# An antibody Fv against a basic helical face of a DUF86 protein

The site on this bacterial DUF86 domain-containing protein poses a problem of mixed chemistry. Its helices are crowded with lysines and arginines, whose charged tips prefer water, yet beside them lie nonpolar side chains that prefer burial. An antibody Fv has to accommodate both. The structures and binding effects here are model predictions, and experiments might show something different.

Target: MSTQDKDISIYFKHIKDSCNRIGRFIRGVSYSKLLGDELIQNAVIRQLEVIGEATRQIPQEVRAKYKQVNWDDIVGMRDKLVHDYIGVDLEVVWKASTTDVPILRKLILKILKEDFI

Starting Fv: VH: EVQLQESGPSLVKPSQTLSLTCSVTGDYIEFKIWSWIRKFPGNKLEYMGYIDHEGDTNYHPSLKSRISITRDTSKNQYYLQLNSVTTEDTATYYCASLLDNVWGAGTTVTVSS VL: DIVLTQSPATLSVTPGDSVSLSCRASQSVGSKLHWYQQKSHESPRLLIKYISSLESGIPSRFSGSGSGTDFTLSINSVETEDFGMYFCQQSEKRPLTFGGGTKLEIK

Predicted complex (target, then binder):
Amino acid sequence: MSTQDKDISIYFKHIKDSCNRIGRFIRGVSYSKLLGDELIQNAVIRQLEVIGEATRQIPQEVRAKYKQVNWDDIVGMRDKLVHDYIGVDLEVVWKASTTDVPILRKLILKILKEDFI
Amino acid sequence: EVQLQESGPSLVKPSQTLSLTCSVTGDYIEFKIWSWIRKFPGNKLEYMGYIDHEGDTNYHPSLKSRISITRDTSKNQYYLQLNSVTTEDTATYYCASLLDNVWGAGTTVTVSS
Amino acid sequence: DIVLTQSPATLSVTPGDSVSLSCRASQSVGSKLHWYQQKSHESPRLLIKYISSLESGIPSRFSGSGSGTDFTLSINSVETEDFGMYFCQQSEKRPLTFGGGTKLEIK
């Protein structure tokens, strides 16, 4: 019980940090700019992958405590980005970074505020 | 790389309102939860309150009648207002993000006639 | 409010000594007890979170222990840069509160 309180904020802070990075990378960026700028593309894609990887490391009992988070969607984010030989679907990247990530950031911040501040 | 800097008057007269600004660089204000903390002469620290990522606030109960924390996302700043100050409000005021362990350098405010 | 009482108020030591600083809470704070250092003319610096979790970049000579209401910050072999103020802080119950501090000074 006390050991879980000690360490689990690290998982949420990790996800928060990646969400914040994505938010900074796409601030003021249009879809057409994303399509034409490989640096922004790779930066966002990497952070989306980090979010998925960090989520997979969260223990099941922690996930069960925070059912307001759609864990399956987050874990599956990495798989949604990859289309094998051709690479990444940039429309999916755009939708994840502009819609899903902001929602996730707000939810993670609410958890951190309520349980770990 | 997130940096915070307090600004405002160093001298405020009793009964006036103390107003401070925290300027944030390296991240957007609406992405984090932001606090004000003060350190009195004699090294006592007091947590004053926060403004969260939604703009909602939480204040120390002893200050609740006199304190206001606000933000301006277009300027990437958040603010402290403390009404009806007395000499007991003389302190060094810090803005901070406690979750990220990021603090401003602090600004010393003296309340004196 | 949860009151955190730190002792001693001042601790005079020679570099190389090992020391322990005490923090006692007026009621249980669970594991939500953190330690800060503040040197002259600097802002507070987080050392340890959740009793014993060392913050990134903090030397391993710092350690924390305790439970419930009684907590200890230990410094193994104090170095000259360690002198300054040390505060405990609890985040179990609002309002967040700090201890009165322990001044670590050179003997």

Numbering runs sequentially along each chain, without an antibody scheme. Initially, heavy-chain D27, E30, D52 and D100 form salt bridges with target R24, R27, K113 and K16, respectively, while heavy-chain I33 and L99 meet the target's terminal I117. Each candidate is made from the running best and compared with it.

## The nonpolar patch and its rim

The first candidate pairs heavy-chain Y28T with heavy-chain L99F and scores far below the start. Y28 in CDR-H1 normally lies against target R24 and R27, and L99 in CDR-H3 against target L112 and I117. The variant has no reliable placement, so lost surface at one position cannot be separated from possible crowding at the other.

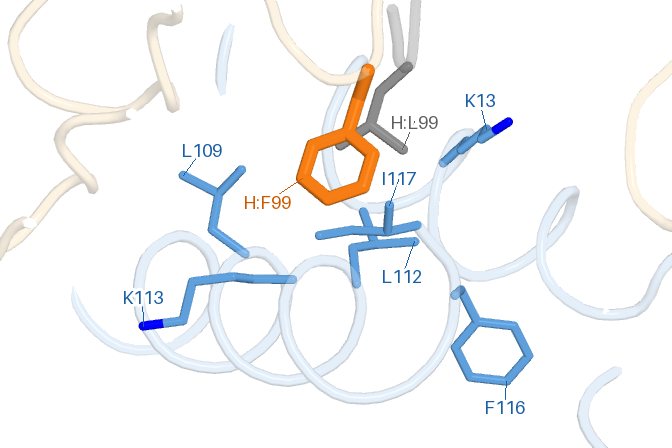
Heavy-chain L99F, with the old side chain gray, the new one orange, and target residues including L112, F116 and I117 blue. Only one of the repeated predictions is pictured each time, with dashes for its possible hydrogen bonds; the description keeps to bonds found in a majority of the models.

Heavy-chain E54D, in CDR-H2, is predicted to be harmless, without being a gain. Glutamate only grazes target K106, whereas aspartate forms a salt bridge with it. Heavy-chain D27 meanwhile loses its hydrogen bond to target N20, perhaps cancelling the benefit. The edit is not kept.

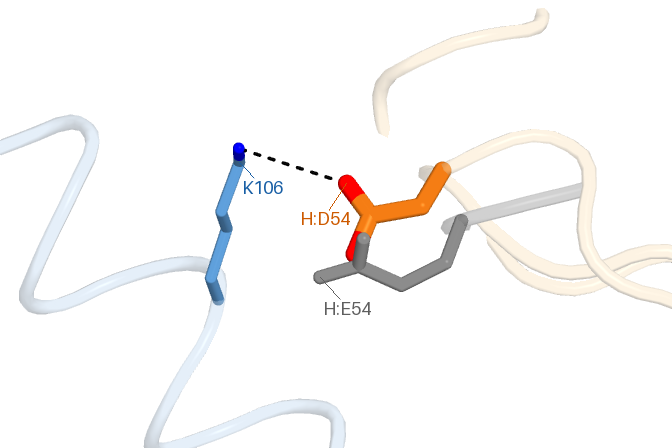
Heavy-chain E54D beside target K106.

Heavy-chain E30D with light-chain Y50Q is disfavored by the calculation. The shorter acid still pairs with target R27, although the heavy-chain D27 bond to target N20 disappears. In CDR-L2, glutamine gives up tyrosine's hydrogen bond to the target F116 backbone and merely brushes target D7. Either edit could be responsible.

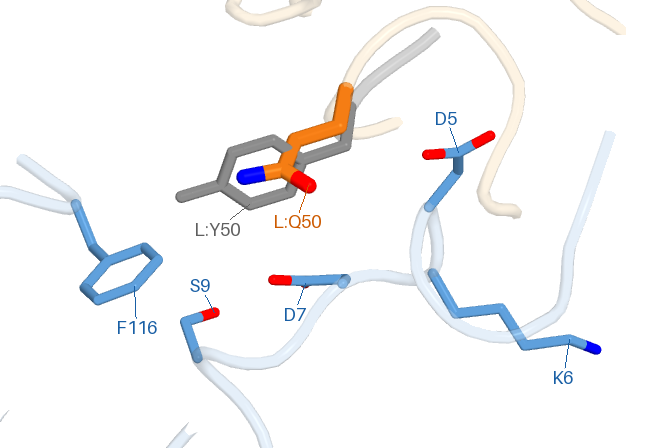
Light-chain Y50Q near target D7 and F116.

Heavy-chain I33F is predicted to be severely damaging. This CDR-H1 isoleucine rests against target K113 and I117, and with phenylalanine no dependable complex emerges. Both residues are nonpolar, which suggests a problem of size or shape.

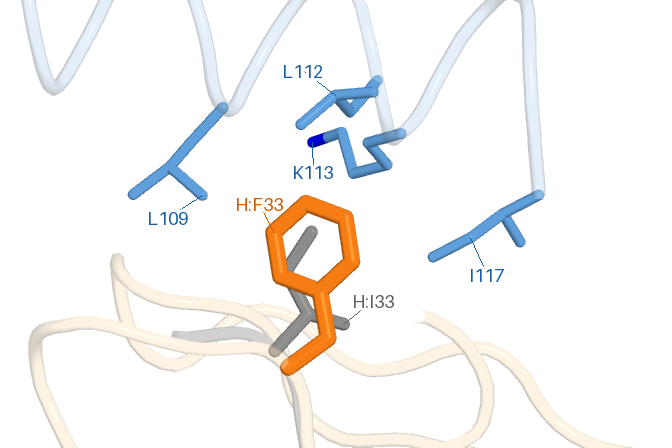
Heavy-chain I33F among target L109, L112, K113 and I117.

## CDR-H1, CDR-H2 and the basic helices

The heavy-chain D27N candidate scores far below the running best. Aspartate hydrogen-bonds to target N20 and pairs with target R24; the asparagine variant cannot be placed with confidence. An amide of similar size can still hydrogen-bond, so the missing charge is the likely cause.

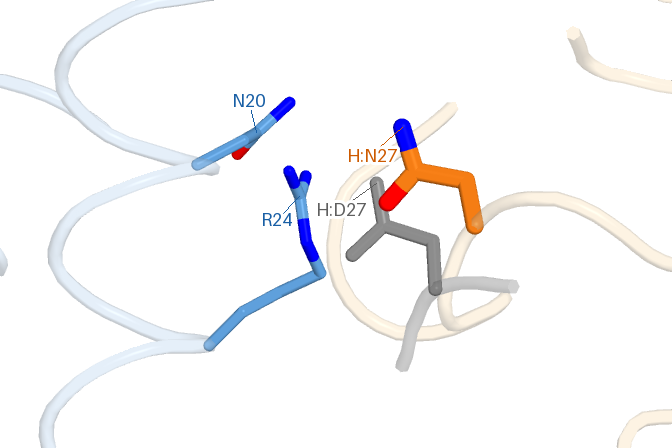
Heavy-chain D27N with target N20 and R24.

Combining heavy-chain D27Y with light-chain L96F is predicted to be very harmful. The first edit removes the acid facing target R24, and the second enlarges a CDR-L3 residue that just reaches target I117. The resulting geometry is uncertain, and neither edit can be blamed alone.

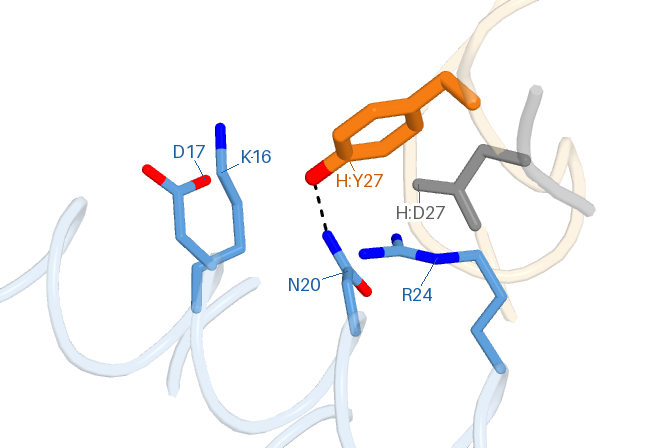
Heavy-chain D27Y near target K16, D17, N20 and R24.

The calculation strongly disfavors heavy-chain H53L. In CDR-H2, histidine lies against target K106 and L109 and hydrogen-bonds to the K106 backbone. Leucine's side chain cannot make such a bond, which may be why no convincing arrangement is found.

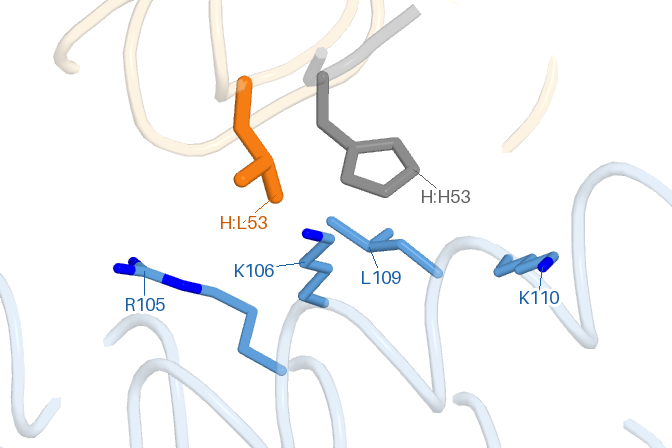
Heavy-chain H53L beside target R105, K106 and L109.

Heavy-chain Y28F with heavy-chain H53E scores above the start and becomes the running best. E53 keeps contact with target L109 and forms salt bridges with target K16 and R105, while heavy-chain E54 also pairs with R105. F28 has no stable contact, and heavy-chain D27 releases target N20 and R24. An added acid among basic residues is a plausible explanation, but neither edit is tested alone.

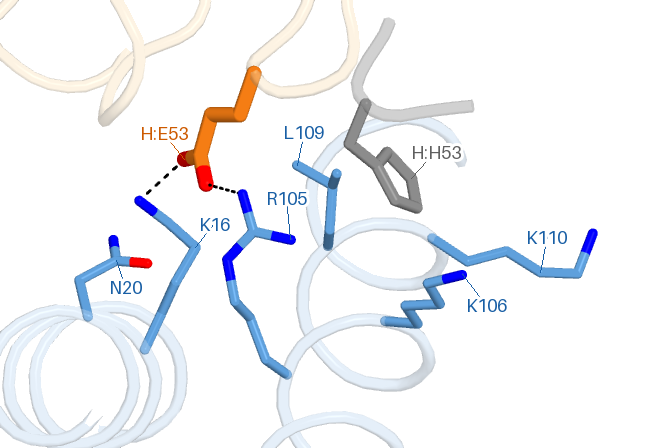
Heavy-chain H53E among target K16, R105, K106 and L109.

## The CDR3 loops and the target's C-terminal end

Light-chain S91Y, in CDR-L3, scores about level with the running best and is not kept. Serine scarcely reaches target I117, whereas tyrosine spreads over target D115, F116 and I117. The contacts do not explain why this extra surface brings no gain.

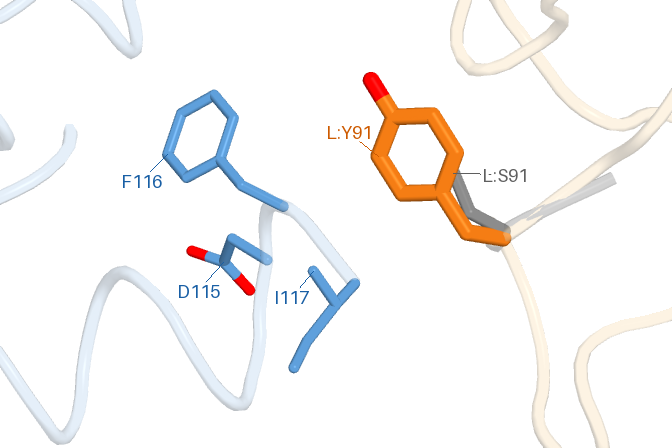
Light-chain S91Y with target D115, F116 and I117.

Heavy-chain L99A is predicted to be highly damaging. In the running best, leucine covers target F116 and I117, and a backbone hydrogen bond links it to target K13. The alanine variant has no trustworthy placement, suggesting that this arrangement depends on leucine's nonpolar bulk.

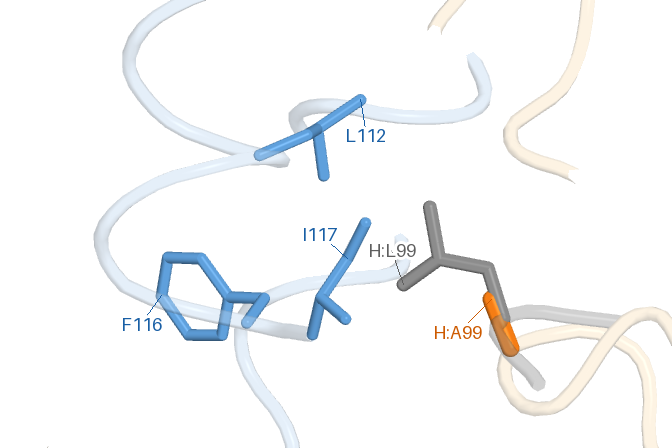
Heavy-chain L99A laid onto the earlier design's pose, with target L112, F116 and I117.

Light-chain R94L is strongly disfavored by the calculation. This CDR-L3 arginine donates a hydrogen bond to the target K113 backbone, while leucine finds no lasting partner. Across the interface, heavy-chain D27 regains target R24 and heavy-chain E53 loses its bridge to target R105, so the effect appears more than local.

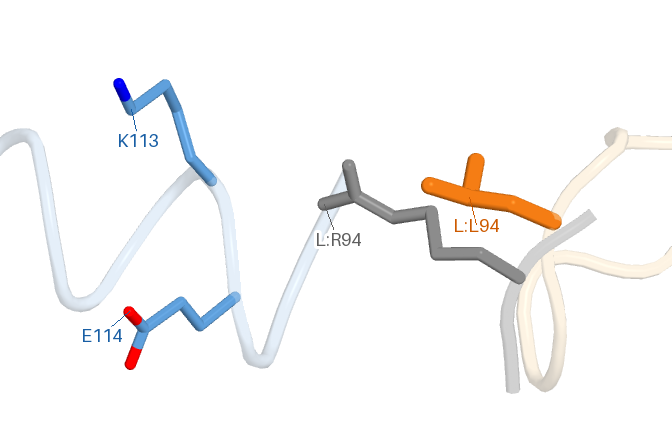
Light-chain R94L near target K113 and E114.

Light-chain R94S also scores far below the running best. Serine is polar, yet it too makes no persistent contact. Together, the two replacements suggest that arginine's long reach and charged donor group suit the exposed carbonyls near the end of this target helix.

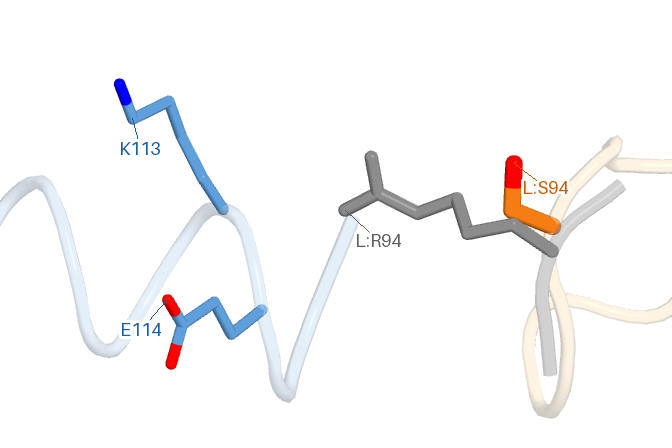
Light-chain R94S near target K113 and E114.

## The heavy-chain loops around target K16 and L109

Heavy-chain E53Y with light-chain S53H is predicted to be very harmful. Tyrosine removes the charge that pairs with target K16 and R105, while histidine enlarges a CDR-L2 residue that skims target T3, K6 and D7. Lost salt bridges may matter, but with paired edits and no well-defined complex, the cause stays open.

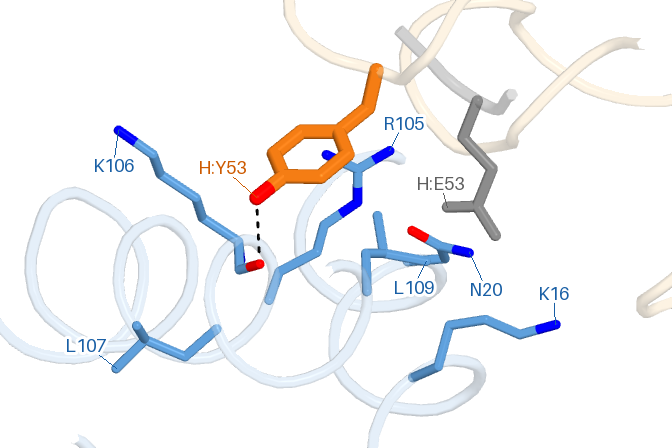
Heavy-chain E53Y among target K16, R105 and L109.

Heavy-chain K32N, in CDR-H1, is predicted to be advantageous and joins the running best. Lysine only brushes target D17, and asparagine sits just as lightly by target K16 and L109. The Fv shifts, however: heavy-chain D27 recovers target N20 and R24, while heavy-chain F31 and E53 lose contacts with target K16. Removing a positive charge near this basic face probably eases repulsion and lets the loop settle differently.

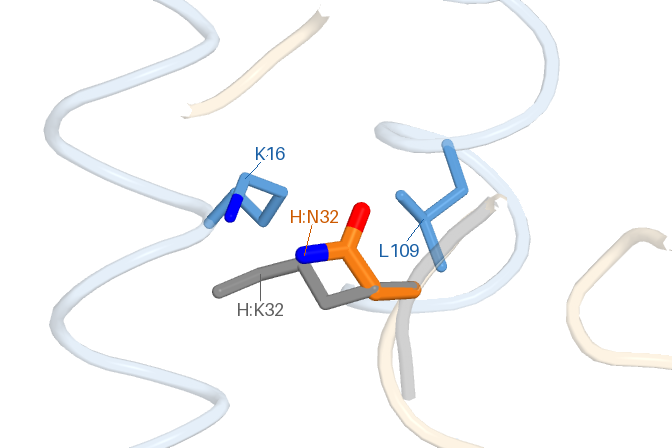
Heavy-chain K32N with target K16 and L109, the old binder laid onto the new pose.

On this background, heavy-chain E54D leaves the prediction essentially unchanged and is not adopted. Both acids form a salt bridge with target K106, whose flexible side chain can presumably accommodate either length.

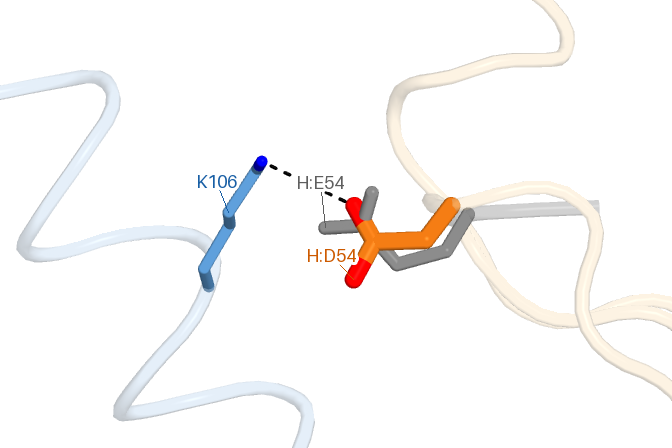
Heavy-chain E54D next to target K106.

Heavy-chain F31N scores below the running best. The CDR-H1 phenylalanine lies across target N20, G23 and R105. Asparagine keeps the N20 contacts, including a backbone hydrogen bond, but loses the others. A broad ring probably fills the hollow that glycine leaves on the helix better than a small amide does.

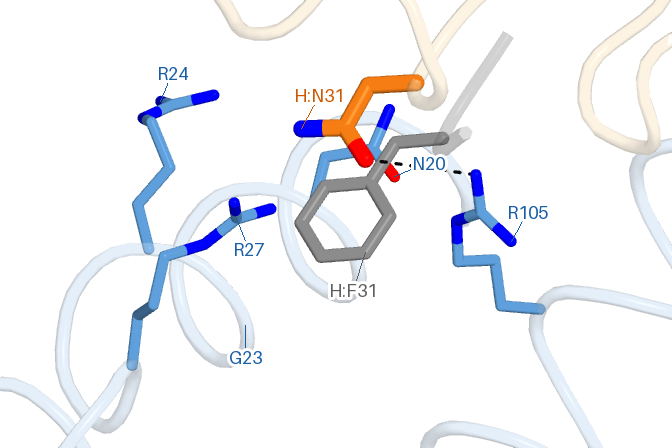
Heavy-chain F31N facing target N20, G23 and R105.

Heavy-chain L99A, now made alongside N32, is predicted to be tolerated, scoring about level, and is not kept. Leucine's packing against target L112 and I117 gives way to glancing contacts, while heavy-chain N32 gains hydrogen bonds to target K16 and N20. These may compensate, which would explain why the same edit costs so much more before the shift.

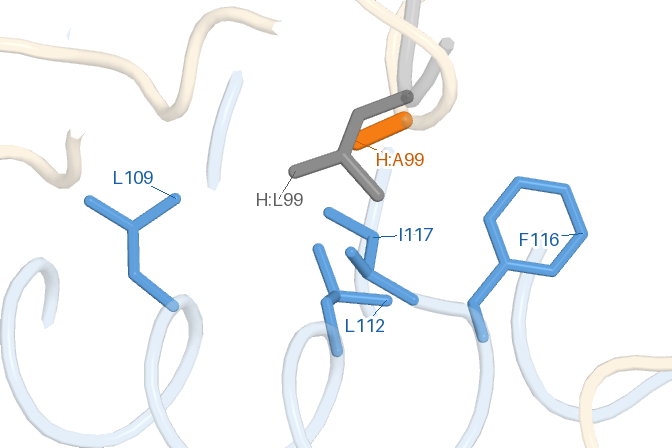
Heavy-chain L99A with target L109, L112, F116 and I117.

## The interface as a whole

The best design overall carries heavy-chain Y28F, K32N and H53E, with the light chain unchanged. It scores far above the start, and its interface is predicted with confidence.

Final Fv: VH: EVQLQESGPSLVKPSQTLSLTCSVTGDFIEFNIWSWIRKFPGNKLEYMGYIDEEGDTNYHPSLKSRISITRDTSKNQYYLQLNSVTTEDTATYYCASLLDNVWGAGTTVTVSS VL: DIVLTQSPATLSVTPGDSVSLSCRASQSVGSKLHWYQQKSHESPRLLIKYISSLESGIPSRFSGSGSGTDFTLSINSVETEDFGMYFCQQSEKRPLTFGGGTKLEIK

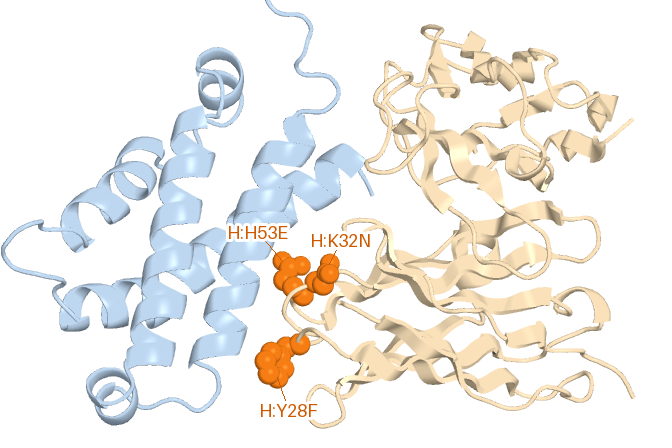
The final complex, with the target pale blue, the binder pale orange and the side chains that differ from the start as orange spheres.

The predictions favor an acidic heavy-chain surface: D27, E30, D52, E54 and D100 pair with target R24, R27, K113, K106 and K16, respectively. Charge appears important at heavy-chain position 27, either acid serves at 54, and neutral asparagine is preferred to lysine at 32. Heavy-chain F28 and E53 are favored as a pair, with the ring finally resting on target R24 and R27 and the glutamate on target L109.

For packing, the calculation prefers a ring at heavy-chain position 31 and isoleucine over phenylalanine at 33. Leucine at heavy-chain 99 serves both before and after the shift, whereas alanine is tolerated only afterwards. Arginine is the safer choice at light-chain 94, although its backbone bond is not among the final contacts.

The predictions thus argue against neutralizing heavy-chain D27, putting leucine at heavy-chain 53, or adding aromatic bulk around target I117, which is at best harmless in these candidates. They favor acids facing the target's basic side chains and medium-sized aliphatic residues against its nonpolar end.